The starting design is a 64-residue helical minibinder that lays its second helix against DNA-deoxyinosine glycosylase from Alcaligenaceae, with the flanking helices and loops adding contacts on either side. All structures and binding outcomes described here are computed predictions, and none comes from an experiment.

Target sequence: MGAFAGAGAGAVVSAAAQPQLSGFPPVLAPDARVLLLGSFPGVASLNMGQYYAHPRNQFWRLLGACLDVEALHLMPYEERLRVAIRHRVGIWDVVASCRRQGSLDAAVTQAEVNPLAAYLKEHAPRLECIGFNGGLSWKLGHHLADYGYRVFRLPSSSPAAAMYGFEQKLAQWRPLFACRS

Starting binder sequence: MTLKEKAEMLRDVFKDGDHSPEEAQIFIQVLFSNLTPEERAKLQKAKDKFENGDFSDEAFEDDF

In the binder's helix 2, I26 rests against target F40, V95 and C98, F27 against target L136, K139 and L140, and V30 against target V113 and L140. Around them, binder D18 forms a salt bridge with target R153, while binder Q29 and S33 hydrogen-bond to the target backbone at R99 and A111, respectively. Each mutant is made from, and compared with, the best binder so far, called the template.

## P21E in helix 2

What does P21E do near the start of helix 2? Predicted binding stays about the same, and the template is kept. Neither proline nor glutamate makes a lasting contact with the target, so the new charge appears to have nothing to act on.

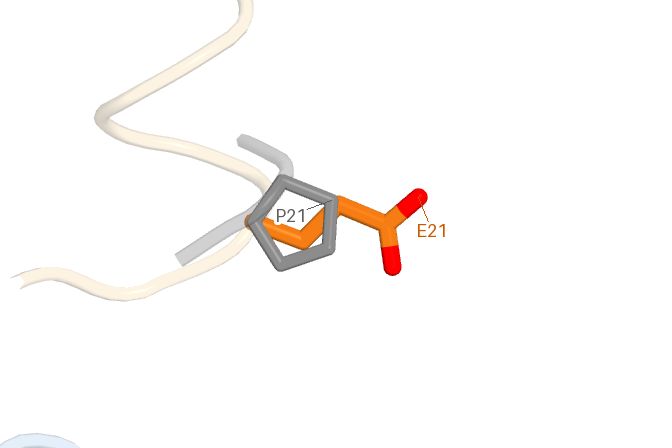
Binder mutation P21E, with the old side chain gray and the new one orange; target residues are blue in close-ups, though none is near enough to appear here. In every panel, a dashed line is a polar contact in that particular model; the discussion ignores those that don't recur across predictions.

## R40P in helix 3

How does the binder respond to R40P? The mutant is neither a better nor a poorer predicted binder, and is set aside. Proline still lies against target A106 but loses arginine's hydrogen bond to that residue's backbone, and binder V30 loses its packing against target V113. Neither interaction seems essential.

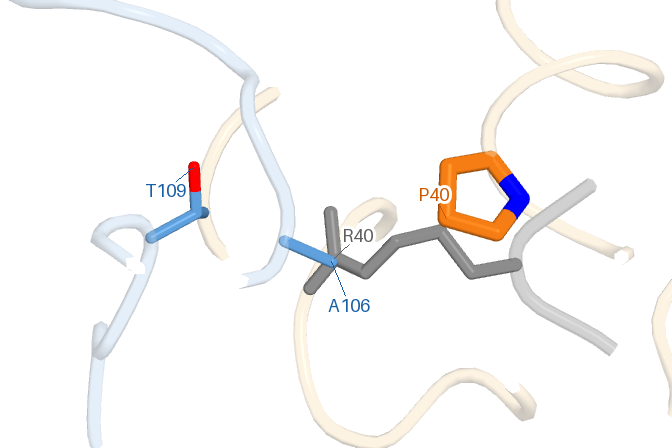
Binder mutation R40P beside target A106 and T109.

## E22D in helix 2

Does shortening an acidic side chain with E22D matter? It makes little difference to predicted binding, so the template stands. Glutamate rests against target Q101, whereas aspartate, one carbon shorter, keeps the charge but finds no regular partner. That contact probably contributes little.

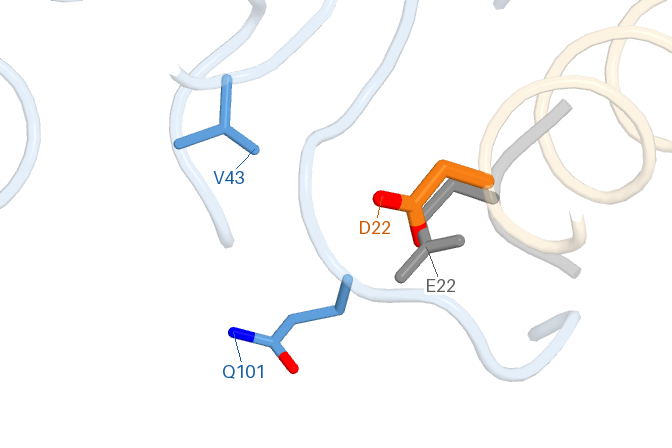
Binder mutation E22D with target V43 and Q101.

## V30P in helix 2

What follows from V30P, late in helix 2? This mutant is a far poorer predicted binder and is dropped. Valine sits against target V113 and L140, but the mutant cannot be placed reliably on the target. Proline lacks the backbone NH needed for a helical hydrogen bond, so it may distort the main binding helix.

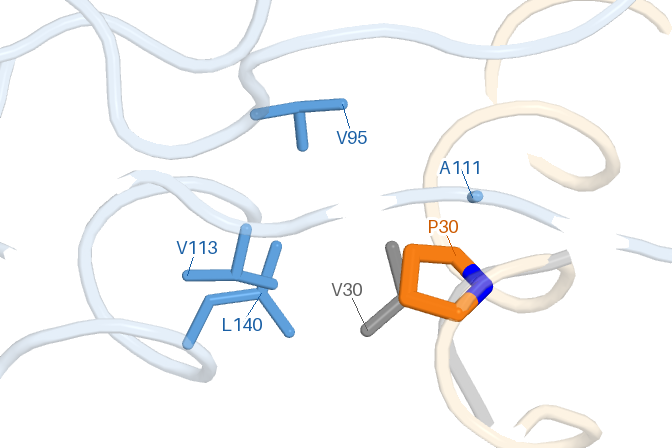
The V30P mutant laid onto the template's pose, with target V95, A111, V113 and L140.

## M9T with R40K

What happens when M9T in helix 1 accompanies R40K in helix 3? The pair gives a poorer predicted binder, and neither is kept. Threonine loses methionine's contact with target K139, and lysine only grazes target A107 where arginine holds on to target A106. Binder H19 also leaves target L136. Since position 40 tolerates proline, M9T is the likelier cause, but it is not tested alone.

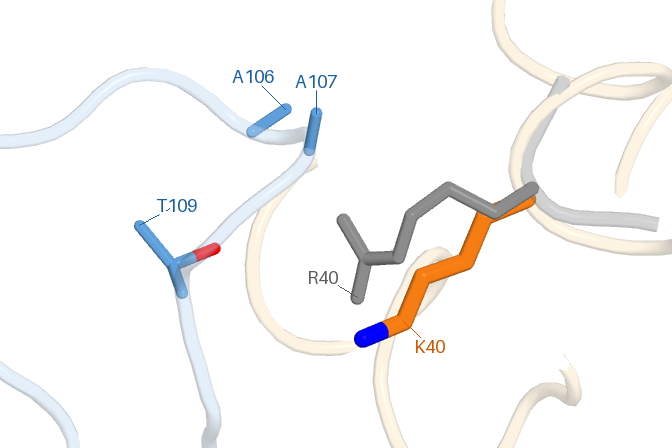
Binder mutation R40K near target A106, A107 and T109.

## F27T in helix 2

What is the effect of exchanging a ring for a small polar group in F27T? The result is a poorer predicted binder, so phenylalanine stays. Its ring spans L136, K139 and L140 on a target helix, while threonine reaches only L136. This patch seems to need a broad nonpolar side chain to cover it.

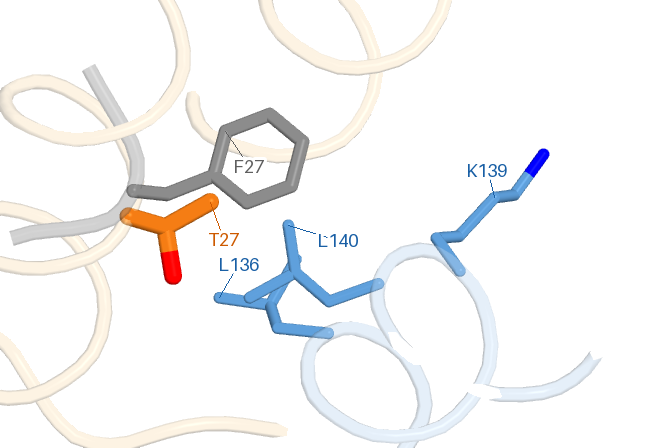
Binder mutation F27T facing target L136, K139 and L140.

## I26V in helix 2

Does removing a single carbon with I26V make a difference? It does: the mutant is a better predicted binder and becomes the template. Valine meets the same target residues as isoleucine, F40, V95 and C98. The smaller side chain may fit this hydrophobic patch more comfortably, although the contacts alone do not explain the gain.

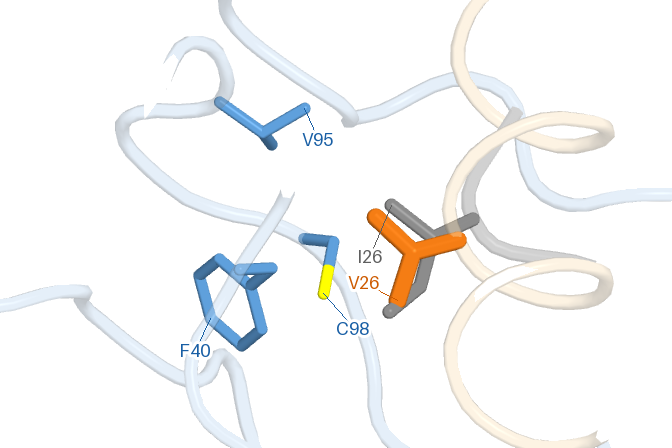
Binder mutation I26V among target F40, V95 and C98.

## Q44R in helix 3

What comes of adding a positive charge with Q44R? The mutant is a comparable predicted binder and is not carried forward. Glutamine has no persistent target contact, and arginine merely brushes target L104, which suggests a peripheral position. Binder V30 also loses its packing against target L140, without evident cost.

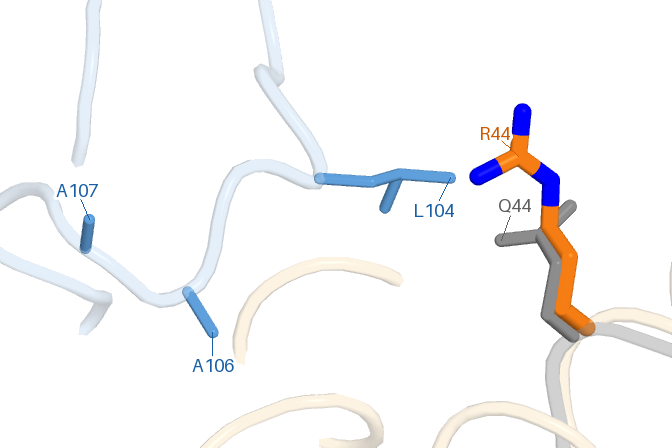
Binder mutation Q44R with target L104, A106 and A107.

## A24L with F32L

How do A24L and F32L, both in helix 2, fare together? They leave predicted binding much as it is, and the template is unchanged. Binder position 24 only skims target L136 with either side chain, and position 32 gives up a faint contact with target T109. Elsewhere, binder M9 replaces D12 against target K139, and binder V13 settles against target L136. These shifts may be minor or may offset one another.

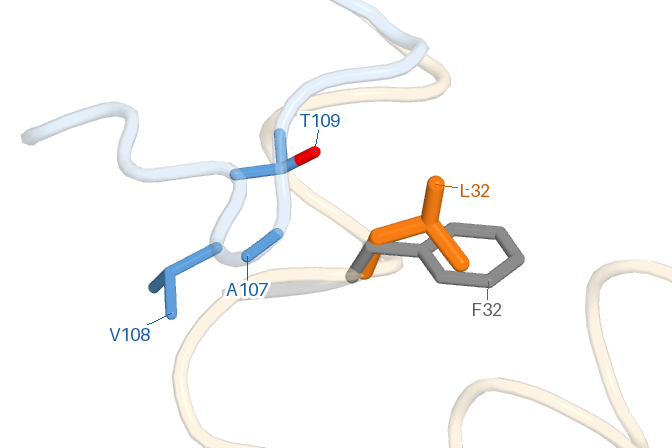
Binder mutation F32L near target A107, V108 and T109.

## E22K in helix 2

What does reversing a charge with E22K do? It makes a poorer predicted binder, which is discarded. In the current template, E22 lies against target V43 and hydrogen-bonds to its backbone. Lysine makes only glancing contact with target V43 and Q101, although binder M9 gains contact with target K139. Because aspartate is tolerated earlier without any lasting contact, charge may matter more here than the lost bond.

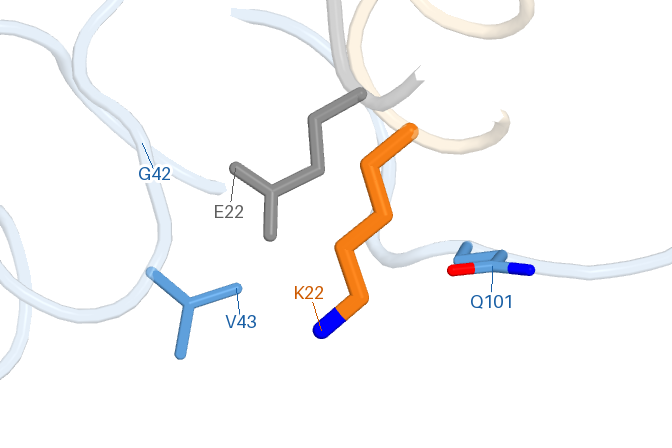
Binder mutation E22K beside target G42, V43 and Q101.

## S33K after helix 2

How does S33K, in the loop following helix 2, affect the design? A better predicted binder results, and it takes over as the template. Lysine keeps serine's hydrogen bond to the backbone of target A111 and adds a salt bridge with target E112. Its long, positive side chain suits that acidic neighbour, which probably explains the gain. Binder E23 also comes to rest against target S39.

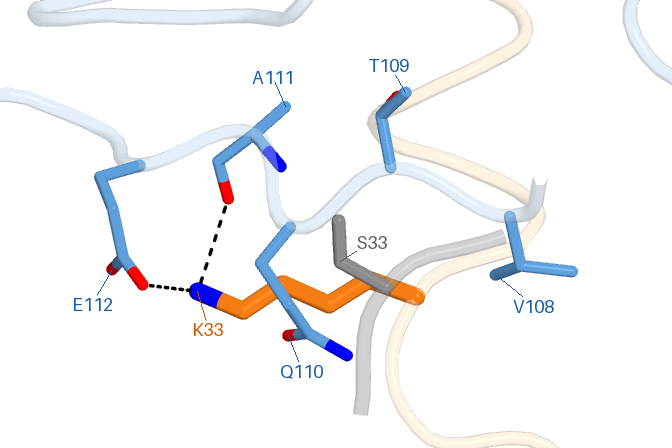
Binder mutation S33K along the target stretch from V108 to E112.

## F27E in helix 2

What happens when F27E puts an acid in place of a ring? The mutant is a much poorer predicted binder and is not kept. Phenylalanine covers target L136, K139 and L140, whereas the mutant has no dependable binding arrangement. Burying a carboxylate against the leucines probably costs more than pairing with target K139 could repay.

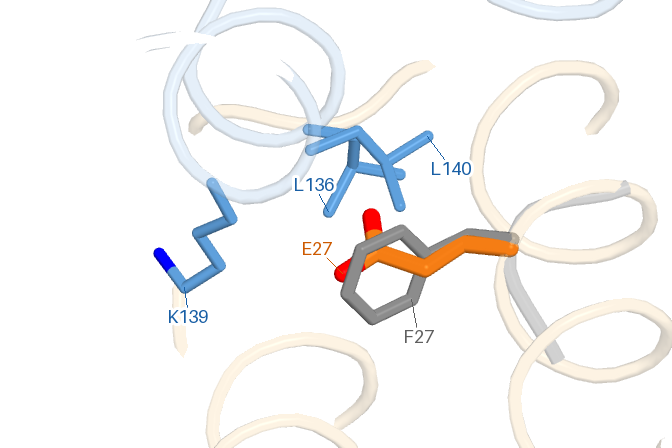
The F27E mutant laid onto the template's pose, with target L136, K139 and L140.

## N34D after helix 2

Does the negative charge of N34D change anything? Predicted binding is essentially level, so the template stays. Asparagine and aspartate are similar in shape, and each just reaches target Q110. This loop position seems too lightly engaged for the charge to count.

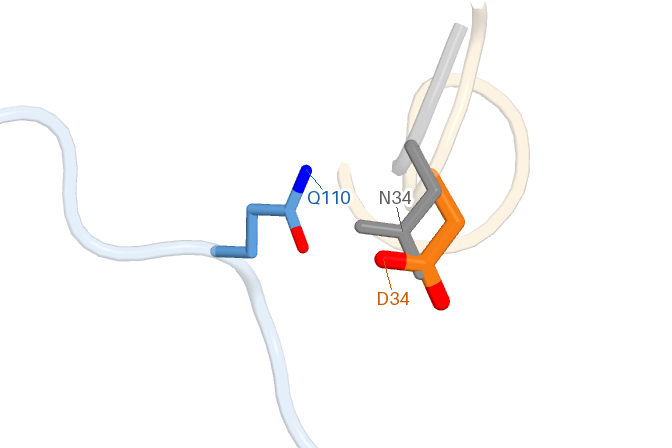
Binder mutation N34D next to target Q110.

## V13M with D16E

What do V13M in helix 1 and D16E in the following loop do together? They yield a better predicted binder, and both enter the template. Methionine packs against target L136, which valine hardly reaches. Glutamate keeps aspartate's salt bridge with target R153 and adds another with target K139, while binder D18 gains contact with target G135. Extra reach plausibly helps at both positions, but their contributions cannot be separated.

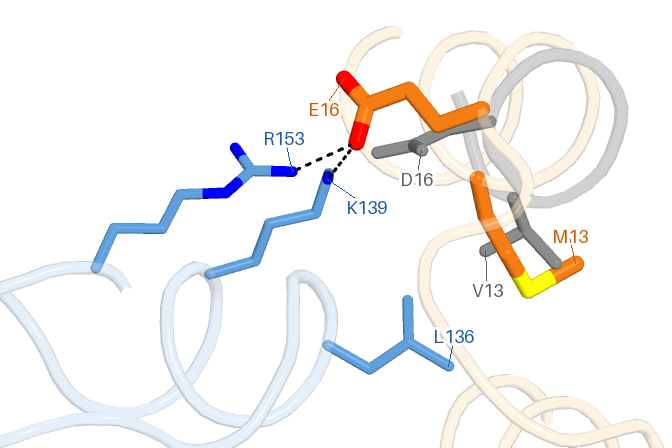
Binder mutations V13M and D16E with target L136, K139 and R153.

## V30T in helix 2

What is the effect of V30T, which trades a methyl for a hydroxyl? The mutant is a far poorer predicted binder, so valine remains. In this template V30 only lightly touches target V95, A111, V113 and L140, yet with threonine the binder's placement becomes uncertain. Such light contacts do not explain so large a loss. The hydroxyl may lack a partner in these nonpolar surroundings, and threonine, like proline, may unsettle the helix.

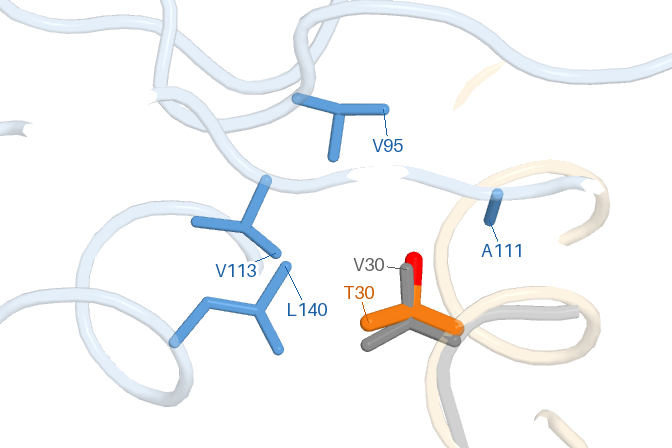
Binder mutation V30T among target V95, A111, V113 and L140.

## E23N in helix 2

How does the shorter, neutral side chain of E23N fare? It gives a poorer predicted binder and is left behind. Glutamate touches and hydrogen-bonds to target S39, while asparagine only skims target S39, F40 and L136. Binder D18 also loses its packing against target G134 and G135 and its backbone bond to the latter. New contacts from binder V30 to target V113 and binder R40 to target A106 apparently do not compensate.

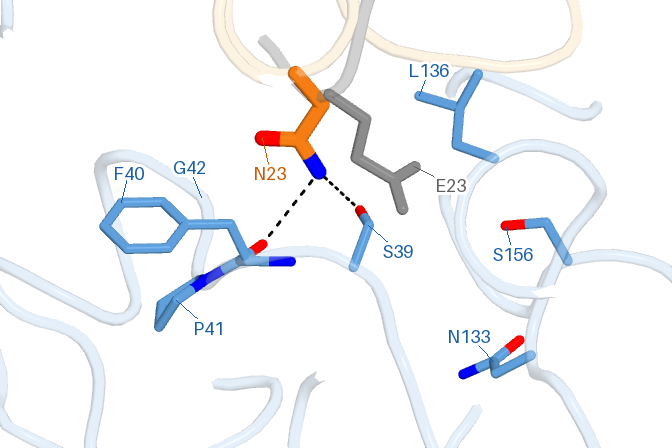
Binder mutation E23N with nearby target residues, including S39, F40 and L136.

## E23K in helix 2

What about a positive charge at the same position, E23K? This mutant is about as good a predicted binder as the template, which is retained. Lysine exchanges the bond to target S39 for one to the backbone of target F40. Binder R40 gains a salt bridge with target D105, and binder V30 meets target V113. Binder D18 loses the same contacts as with asparagine, so the difference may lie in lysine's reach to a hydrogen-bond partner, or in the added salt bridge.

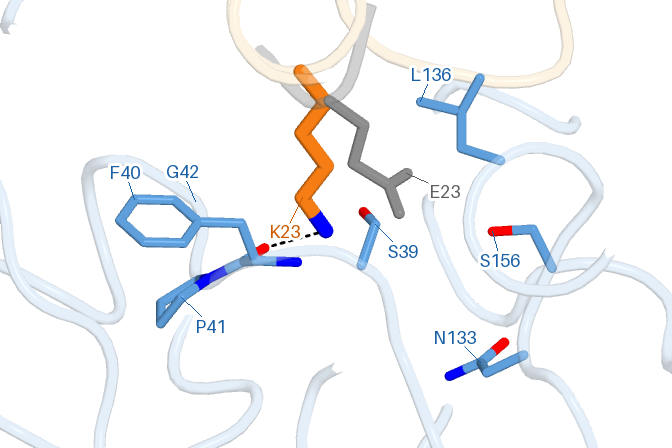
Binder mutation E23K with nearby target residues, including S39, F40 and P41.

## P21E on the current template

Does P21E behave differently now that the template has changed? Once more it gives an equivalent predicted binder and is not adopted. Proline now grazes target A160, and glutamate finds no stable partner. Binder E23 gains contact with target L136, while binder D18 loses its packing against target G134 and its hydrogen bonds to target G135, with no apparent net effect.

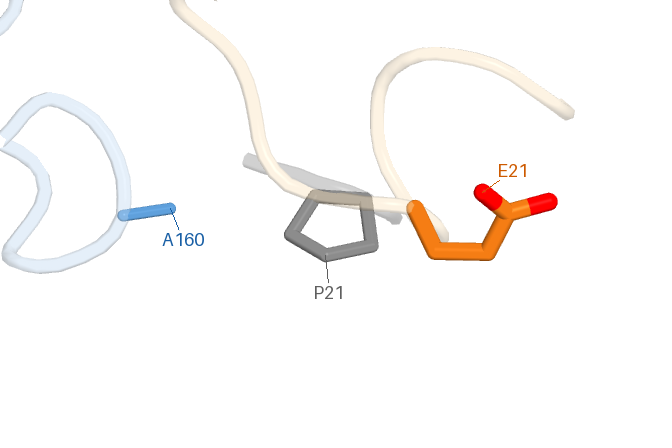
Binder mutation P21E near target A160.

## The resulting design

The best design overall carries V13M, D16E, I26V and S33K. It is a far better predicted binder than the starting design, and its interface is modelled with confidence.

Final binder sequence: MTLKEKAEMLRDMFKEGDHSPEEAQVFIQVLFKNLTPEERAKLQKAKDKFENGDFSDEAFEDDF

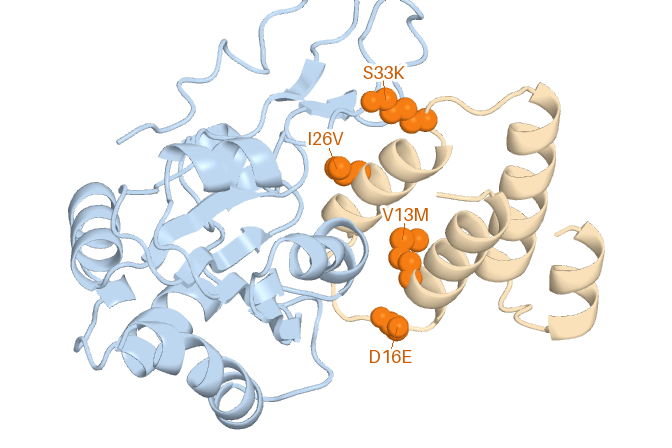
The whole final complex, with the target pale blue, the binder pale orange and the side chains that differ from the start as orange spheres.

## What this target wants from a binder

The predictions favor a nonpolar face on the binder's helix 2. Valine suits position 26 better than isoleucine against target F40, V95 and C98. Position 27 calls for a broad hydrophobic group such as phenylalanine over target L136, K139 and L140, and valine is worth keeping at position 30 even when its contacts look light.

Around that face, they favor side chains that reach complementary partners: lysine at binder position 33 for target E112 and, taken as a pair, methionine at 13 for target L136 with glutamate at 16 for target K139 and R153. An acid suits binder position 22, and a long hydrogen-bonding side chain appears to suit 23. Binder D18 and Q29 also make polar links to the target, though neither is varied.

The changes to avoid in the binder are proline or threonine at 30, a small polar or acidic residue at 27, lysine at 22, asparagine at 23, and M9T combined with R40K. The mutations tried at binder positions 21, 24, 32, 34 and 44, where contact with the target is faint or absent, leave predicted binding about the same.